Side-chain replacements in a nanobody against a YgiT-type zinc finger

The target was a YgiT-type zinc finger from Thermodesulfatator indicus, possibly one domain of a larger protein. All structures and binding outcomes here were predicted computationally, and none was measured in an assay.

Target sequence: MKLTCPLCGGQMSERKIDYEFRKKDKYIVVKNVPAFVCVECGEQYFEPEVVEKILNSDIEKEGRRVTCLEEVEVNYAAL

Starting nanobody, the binder: QVQLVESGGGLVQSGDSLRLSCTASGRLLFFFEVGWYRQAPGKRRELVADITLLGKTNYADSVKGRFTISRDNTKDTVYLQMNSLKPEDTAVYYCNAENVLSGRDYWGKGTQVTVSS

This is the structural model for those sequences.
């Protein structure tokens, strides 16, 4: 039987996705992370070894600095 | 929506043991870090024990050596074995399942544990 989404019961698709998070004063993108993604609700799930690799790796040692996307900040009152 | 079901609570005497179970309603807990929390009347909910996706455990100091958390992914169940129970362990015990990378979590409704002297 195929894996089903714990949140909604939908079918899951195996995909590679980018996982983004902030750490200290850096914006980090982990590219090509294997994931199960629900086709109905979009929730993403990761196998234990994948989670461990992301959480326990020394990303500063293994990664490289790249040109970031532009960040734009606008106060809601100015809209 | 994920529905977590706790079971195994009850009224026991000091020194007794209980085993709590947490199951998902037909869903795999394989993707989740699972924790047991407890809340006594008038107190904040506190972490008792948790277990990672790969089985690494962590315990509150007040329960170390007396409680053991374990997971059985073939049964989609996480257990809390509570030995040498004390009256101060009296609380409602809650199961929490967290999808660690997304940060989304789910709570059960709780099971009452009462330890009399």
């Amino acid at each position: 039987m195929k894996l089903t989404c714990p949140l909604c019961g939908g079918q899951m698709s195996e995909r590679k996705i980018d996982y983004e998070f902030r750490k200290k004063d850096k914006y980090i993108v982990v590219k090509n992370v294997p994931a199960f993604v629900c086709v109905e609700c979009g929730e993403q799930y990761f196998e234990p070894e994948v989670v461990e690799k992301i959480l326990n790796s020394d990303i500063e040692k293994e990664g490289r600095r790249v040109t970031c996307l532009e960040e734009v900040e606008v106060n809601y009152a100015a809209l | 929506q994920v529905q977590l079901v706790e079971s195994g609570g009850g009224l026991v005497q000091s020194g007794d043991s209980l085993r709590l179970s947490c199951t998902a309603s037909g869903r795999l807990l394989f993707f989740f870090e699972v924790g047991w929390y407890r809340q006594a009347p008038g107190k904040r909910r506190e972490l008792v024990a948790d277990i990672t996706l790969l089985g690494k455990t962590n315990y509150a100091d007040s329960v170390k050596g007396r409680f053991t958390i374990s997971r059985d992914n073939t049964k989609d169940t996480v257990y809390l074995q509570m030995n040498s129970l004390k009256p101060e362990d009296t609380a409602v015990y809650y199961c929490n399942a967290e999808n660690v990378l997304s940060g989304r979590d789910y709570w059960g409704k709780g099971t009452q544990v009462t330890v009399s002297s």

The site spanned a target loop bearing Pro6 and Leu7, strand residues including Tyr19, Phe36 and Glu43 to Tyr45, and the stretch from Phe46 into a helix carrying Pro48, Val51 and Glu52. Both chains are numbered sequentially, without an antibody numbering scheme. Every replacement was made in the binder, and each variant was compared with its parent, the best design up to that point.

Variant 1. Computationally, the binder carrying Leu53Asp + Leu101Arg bound less favorably than the parent. Leu53 in CDR2 had rested against target Pro48, while Leu101 in CDR3 had nestled among target Tyr19, Phe46, Val51, Ile54 and Leu55. The variant could not be placed reliably. Charges probably suited these nonpolar surfaces poorly, though either replacement could have been responsible.

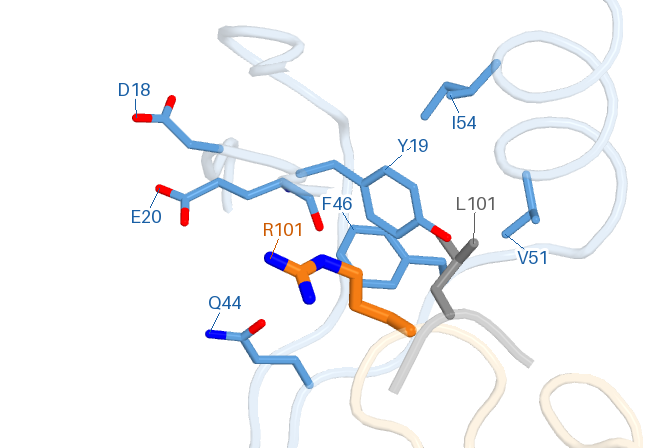
Leu101Arg near target Tyr19, Phe46 and Val51, with the old side chain gray, the new one orange and target residues blue. Here and below, any dashes link polar atoms that lie close in one sampled model; a bond that most other predictions lack is treated as absent in the text.

Variant 2. Modeling suggested that, with Leu54Ile, the binder retained its affinity. Like leucine, isoleucine at this CDR2 position lay against target Pro48 and Glu52. The helix surface apparently accepted either branching pattern at this size. The parent was kept.

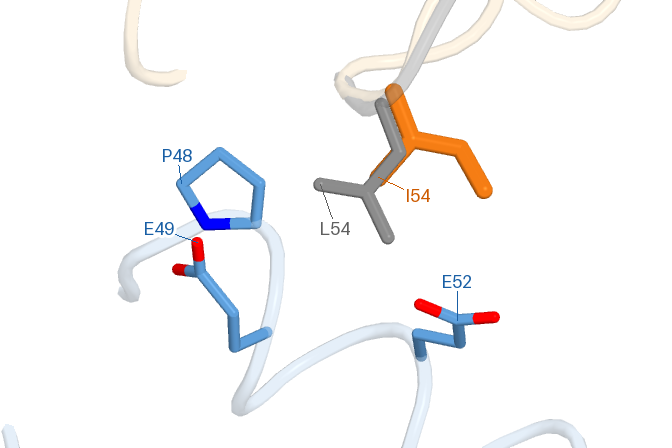
Leu54Ile beside target Pro48, Glu49 and Glu52.

Variant 3. For Leu28Ile + Leu101Tyr, predicted affinity improved over the parent. In CDR1, Leu28 had only grazed target Pro6, whereas isoleucine settled against it. Tyr101 kept target Tyr19 and Phe46 but gave up the helix contacts and leucine's backbone hydrogen bond to Tyr19. Elsewhere, binder Arg104 gained contact with target Leu7, while binder Gln1 lost its backbone hydrogen bond to Leu7 and binder Val100 left target Val51. Closer packing at Pro6 or an aromatic ring among aromatic neighbors may have outweighed the losses. Both replacements were carried forward.

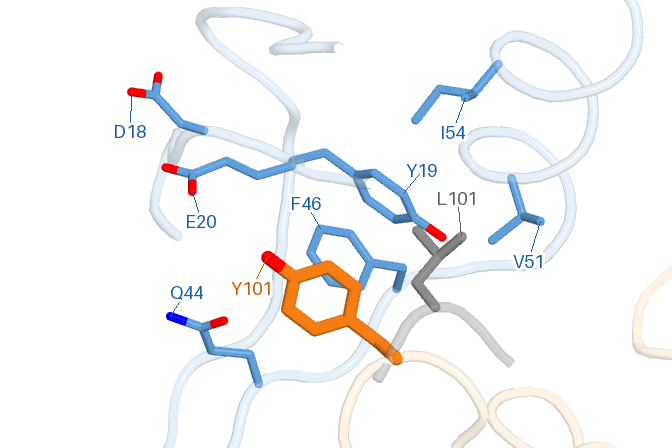
Leu101Tyr near target Tyr19, Glu20 and Phe46.

Variant 4. The Phe31Leu binder was predicted to bind far more weakly than the parent. Phe31 in CDR1 had occupied a largely hydrophobic patch formed by target Leu3, Met12, Phe36, Tyr45, Phe46 and Glu47. With leucine, no dependable binding arrangement emerged. Hydrophobicity alone seemed insufficient, perhaps because only a broad ring could span the patch.

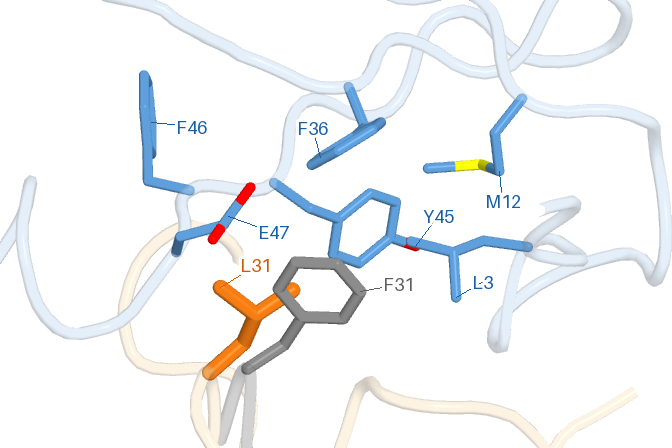
Phe31Leu among target Leu3, Met12, Phe36, Tyr45 and Phe46.

Variant 5. In the calculations, the binder carrying Arg104Lys compared very unfavorably with the parent. Arg104 in CDR3 had lain along target Leu7 and formed a salt bridge with target Glu43. Lysine preserved the charge, yet the binder's position became uncertain. Arginine's longer reach and flat guanidinium group may have been needed to engage both residues at once.

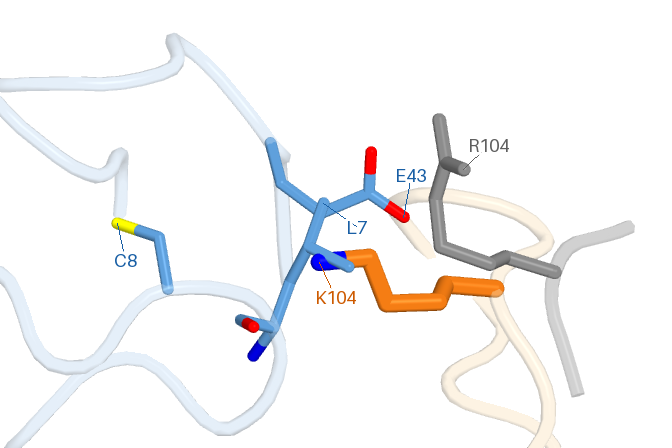
Arg104Lys near target Leu7 and Glu43, with the variant overlaid on the parent's pose.

Variant 6. With Leu53Met, modeled affinity stayed about the same. In this parent, Leu53 touched target Pro48 and Val51, and methionine did likewise. A flexible nonpolar chain apparently served as well as a branched one, and leucine stayed.

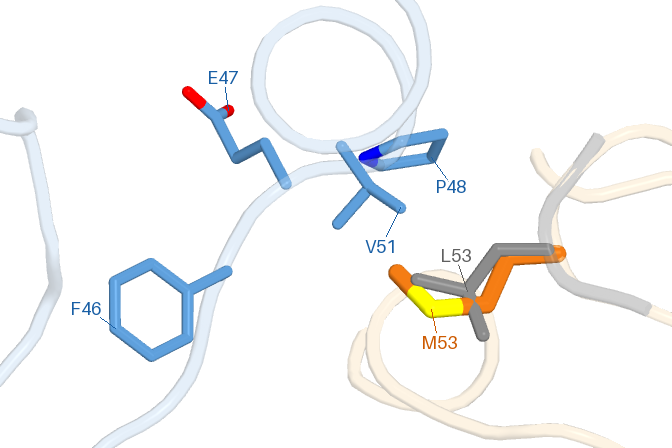
Leu53Met beside target Pro48 and Val51.

Variant 7. For Glu98Asp + Arg104Lys, predicted affinity fell far below the parent's. Glu98 in CDR3 had made no consistent contact with the target, whereas Arg104 had engaged target Leu7 and Glu43. No reliable complex was obtained. Lysine alone had already caused a large decline, so this said little about Asp98 except that it offered no rescue.

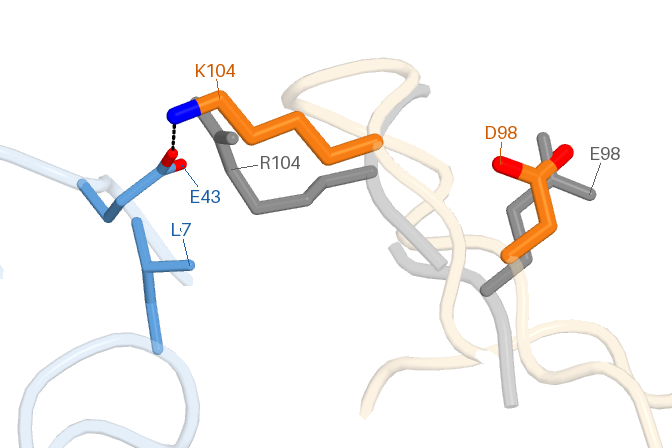
Arg104Lys + Glu98Asp, shown with target Leu7 and Glu43.

Variant 8. The Leu54Phe binder was expected to bind much more weakly than the parent. Leucine had fitted against target Pro48 and Glu52, but with phenylalanine the binder found no convincing placement. Since isoleucine had been tolerated, the larger, rigid ring probably crowded the helix.

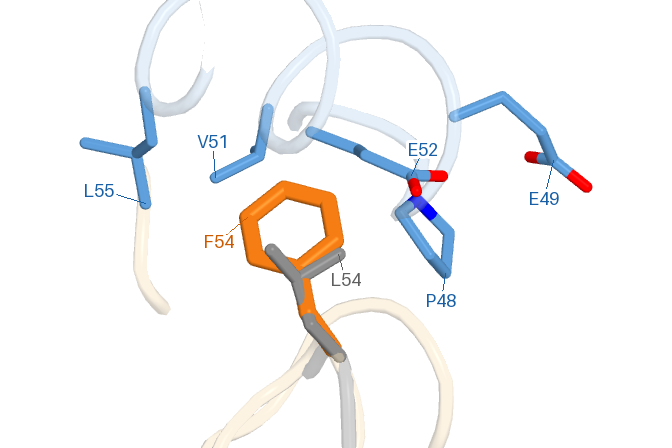
Leu54Phe near target Pro48, Val51 and Glu52, with the variant overlaid on the parent's pose.

Variant 9. Computationally, Leu54Gly + Tyr101Leu bound less favorably than the parent. Gly54 traded leucine's packing against target Pro48 and Glu52 for a backbone hydrogen bond to Glu52. Leu101 kept target Tyr19 and Phe46 and recovered Val51, Ile54 and the backbone bond to Tyr19. Binder Val100 regained target Val51 and binder Arg104 pressed against target Glu43, but binder Asn99 lost its hydrogen bond to Glu43. That loss, the missing side chain at 54 or the missing ring at 101 could each have contributed.

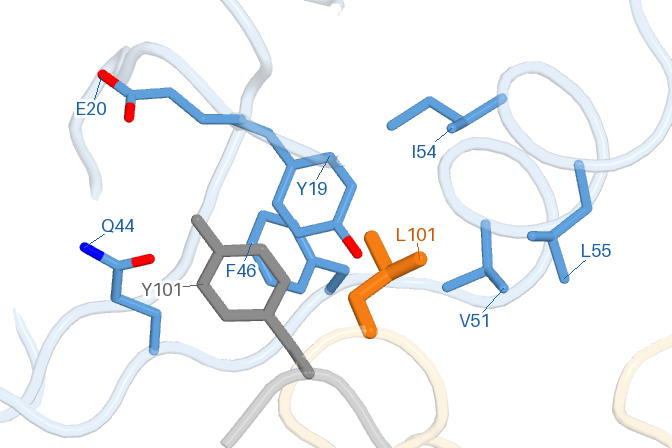
Tyr101Leu near target Tyr19, Phe46, Val51 and Ile54.

Variant 10. Modeling suggested that, with Tyr106Phe, the binder gained affinity. This CDR3 ring leaned on target Leu7 before and after, and binder Gln1 now touched Leu7 too. Dropping the hydroxyl may have suited the nonpolar neighbor, although the contacts changed too little to explain the gain firmly. This variant became the parent.

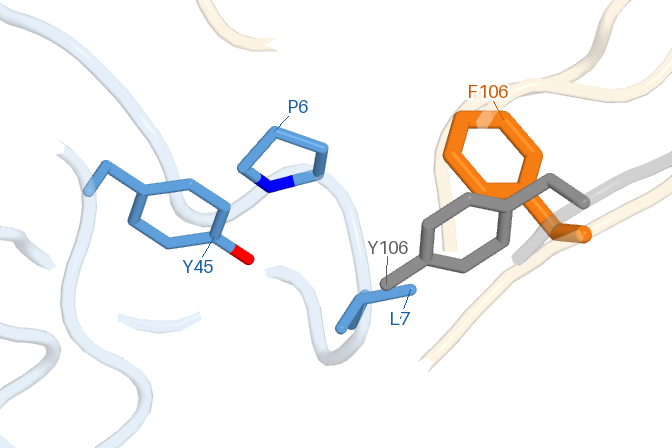
Tyr106Phe near target Pro6, Leu7 and Tyr45.

Variant 11. For Phe32Leu, predicted affinity declined sharply from the parent. Phe32 in CDR1 had bridged target Pro6 and Tyr45, while leucine reached only Tyr45. Binder Phe106 picked up Pro6 and binder Asn99 picked up Tyr45, while binder Phe31 lost target Met12. The new contacts apparently could not substitute for a ring lying between proline and tyrosine.

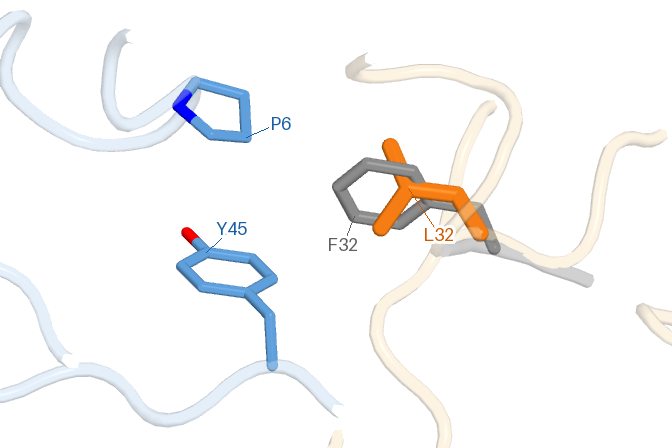
Phe32Leu beside target Pro6 and Tyr45.

Variant 12. The Ser102Ile binder was predicted to bind far more weakly than the parent. Ser102 in CDR3 had hydrogen-bonded to target Glu43, and the variant had no trustworthy pose. Isoleucine removed the hydroxyl and put nonpolar bulk beside a carboxylate, both plausible costs.

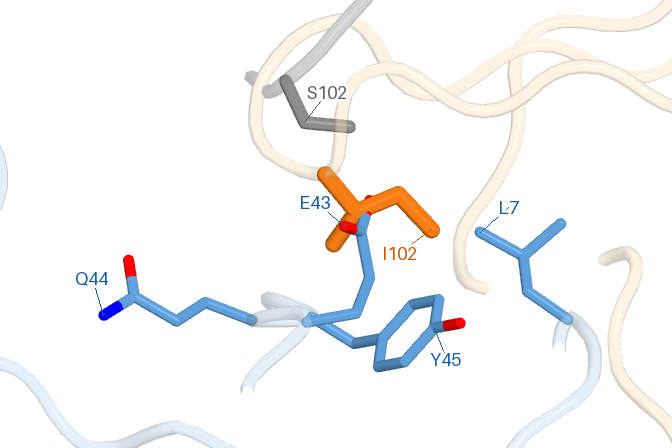
Ser102Ile near target Glu43, Gln44 and Tyr45, with the variant overlaid on the parent's pose.

Variant 13. In the calculations, the binder carrying Asn99Ser bound much less favorably than the parent. Asn99 in CDR3 had hydrogen-bonded to target Glu43 and the backbone of Gln44. With serine, the complex could not be modeled confidently. Though still polar, serine was probably too short to replace an amide that can donate and accept bonds through separate atoms.

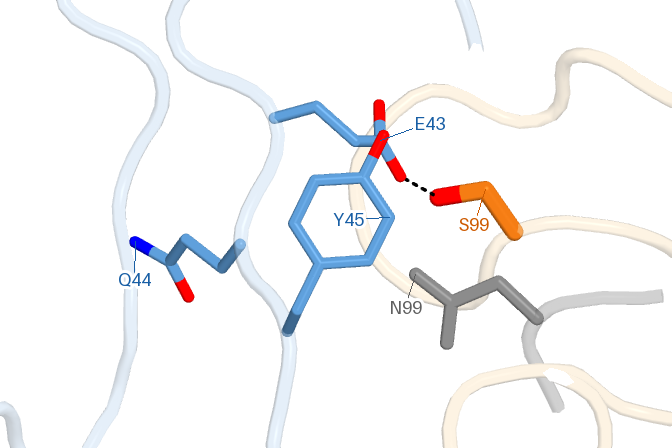
Asn99Ser beside target Glu43, Gln44 and Tyr45.

Variant 14. With Arg27Ile + Leu54Trp, the binder lost much of its modeled affinity. Arg27 in CDR1 had merely brushed target Met1 and Leu3, while Leu54 had sat against target Pro48 and Glu52. The variant's placement was unresolved. The phenylalanine result made crowding by tryptophan the likelier cause, but Ile27 was never tested alone.

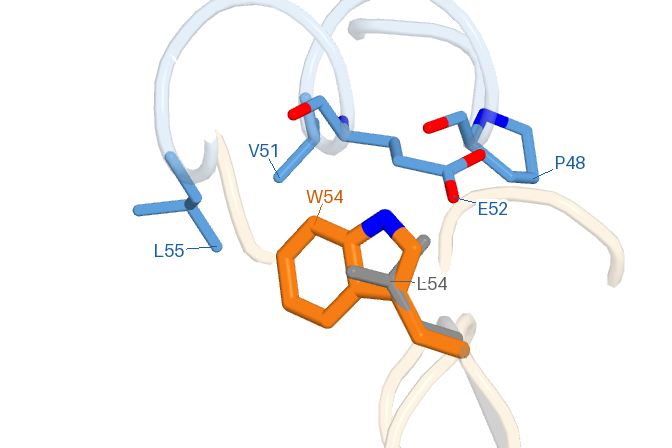
Leu54Trp near target Pro48, Glu52 and Leu55, with the variant overlaid on the parent's pose.

Variant 15. For Phe32Val + Tyr101Val, predicted affinity dropped far below the parent's. Phe32 had joined target Pro6 and Tyr45, and Tyr101 had contacted target Tyr19 and Phe46 while hydrogen-bonding to the Glu20 backbone. No credible pose remained. The short valines probably left gaps, although shrinking position 32 alone had already been costly, leaving the effect of Val101 unclear.

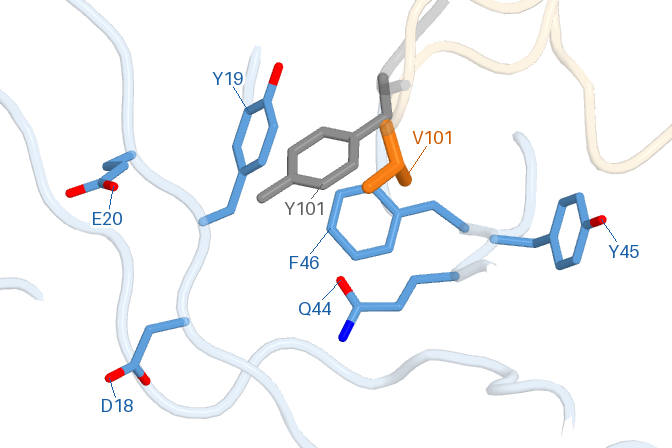
Tyr101Val near target Tyr19, Glu20 and Phe46.

Variant 16. The Phe30Arg binder was predicted to bind more strongly than the parent. In this parent, Phe30 in CDR1 touched only target Pro48. Arginine kept that contact, lay along target Glu47 and formed a salt bridge with it. Binder Phe106 gained target Pro6, while binder Phe31 lost target Met12 and binder Leu53 lost Pro48. Arginine probably suited this spot by combining a nonpolar stem for the proline with a positive tip for the glutamate. The replacement was kept.

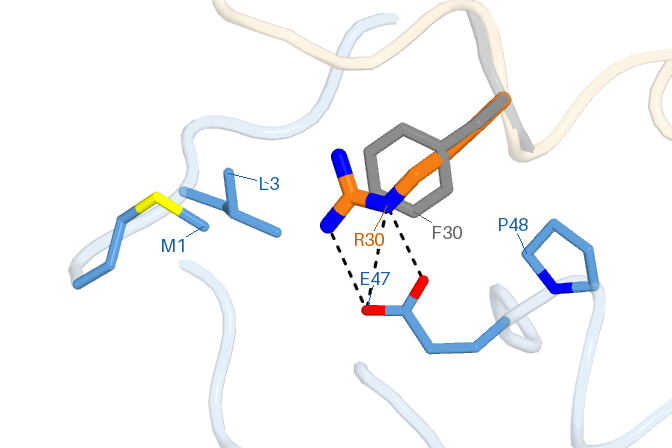
Phe30Arg near target Glu47 and Pro48.

The best design overall was variant 16, carrying Leu28Ile + Phe30Arg + Leu101Tyr + Tyr106Phe. It was predicted to bind far better than the starting nanobody, with moderate confidence in the modeled interface.

Final sequence: QVQLVESGGGLVQSGDSLRLSCTASGRILRFFEVGWYRQAPGKRRELVADITLLGKTNYADSVKGRFTISRDNTKDTVYLQMNSLKPEDTAVYYCNAENVYSGRDFWGKGTQVTVSS

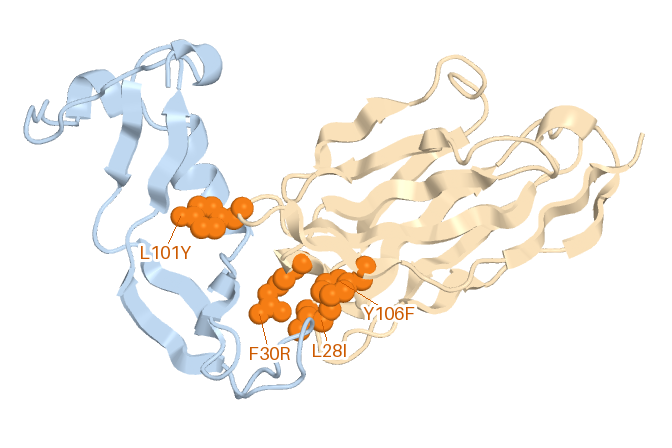
The final complex, with the target pale blue, the binder pale orange and the side chains that differ from the start as orange spheres.

Against this target, the predictions favored aromatic rings on the hydrophobic surfaces: binder Phe31 in the patch around target Phe36, Tyr45 and Phe46, binder Phe32 between target Pro6 and Tyr45, and binder Phe106 against Pro6 and Leu7. Binder Ile28 at Pro6 and Tyr101 at target Tyr19 and Phe46 were favored as a pair. The acidic residues called for specific polar partners, with binder Asn99, Ser102 and Arg104 around target Glu43, and binder Arg30 at target Glu47. Along the helix, medium-sized nonpolar side chains sufficed: leucine or methionine at binder position 53, and leucine or isoleucine at 54.

The predictions argued against shrinking the rings at binder positions 31 and 32, putting a ring at 54, or charging 53 and 101 together. They also disfavored every replacement tried among the partners of target Glu43, even one as conservative as lysine for arginine.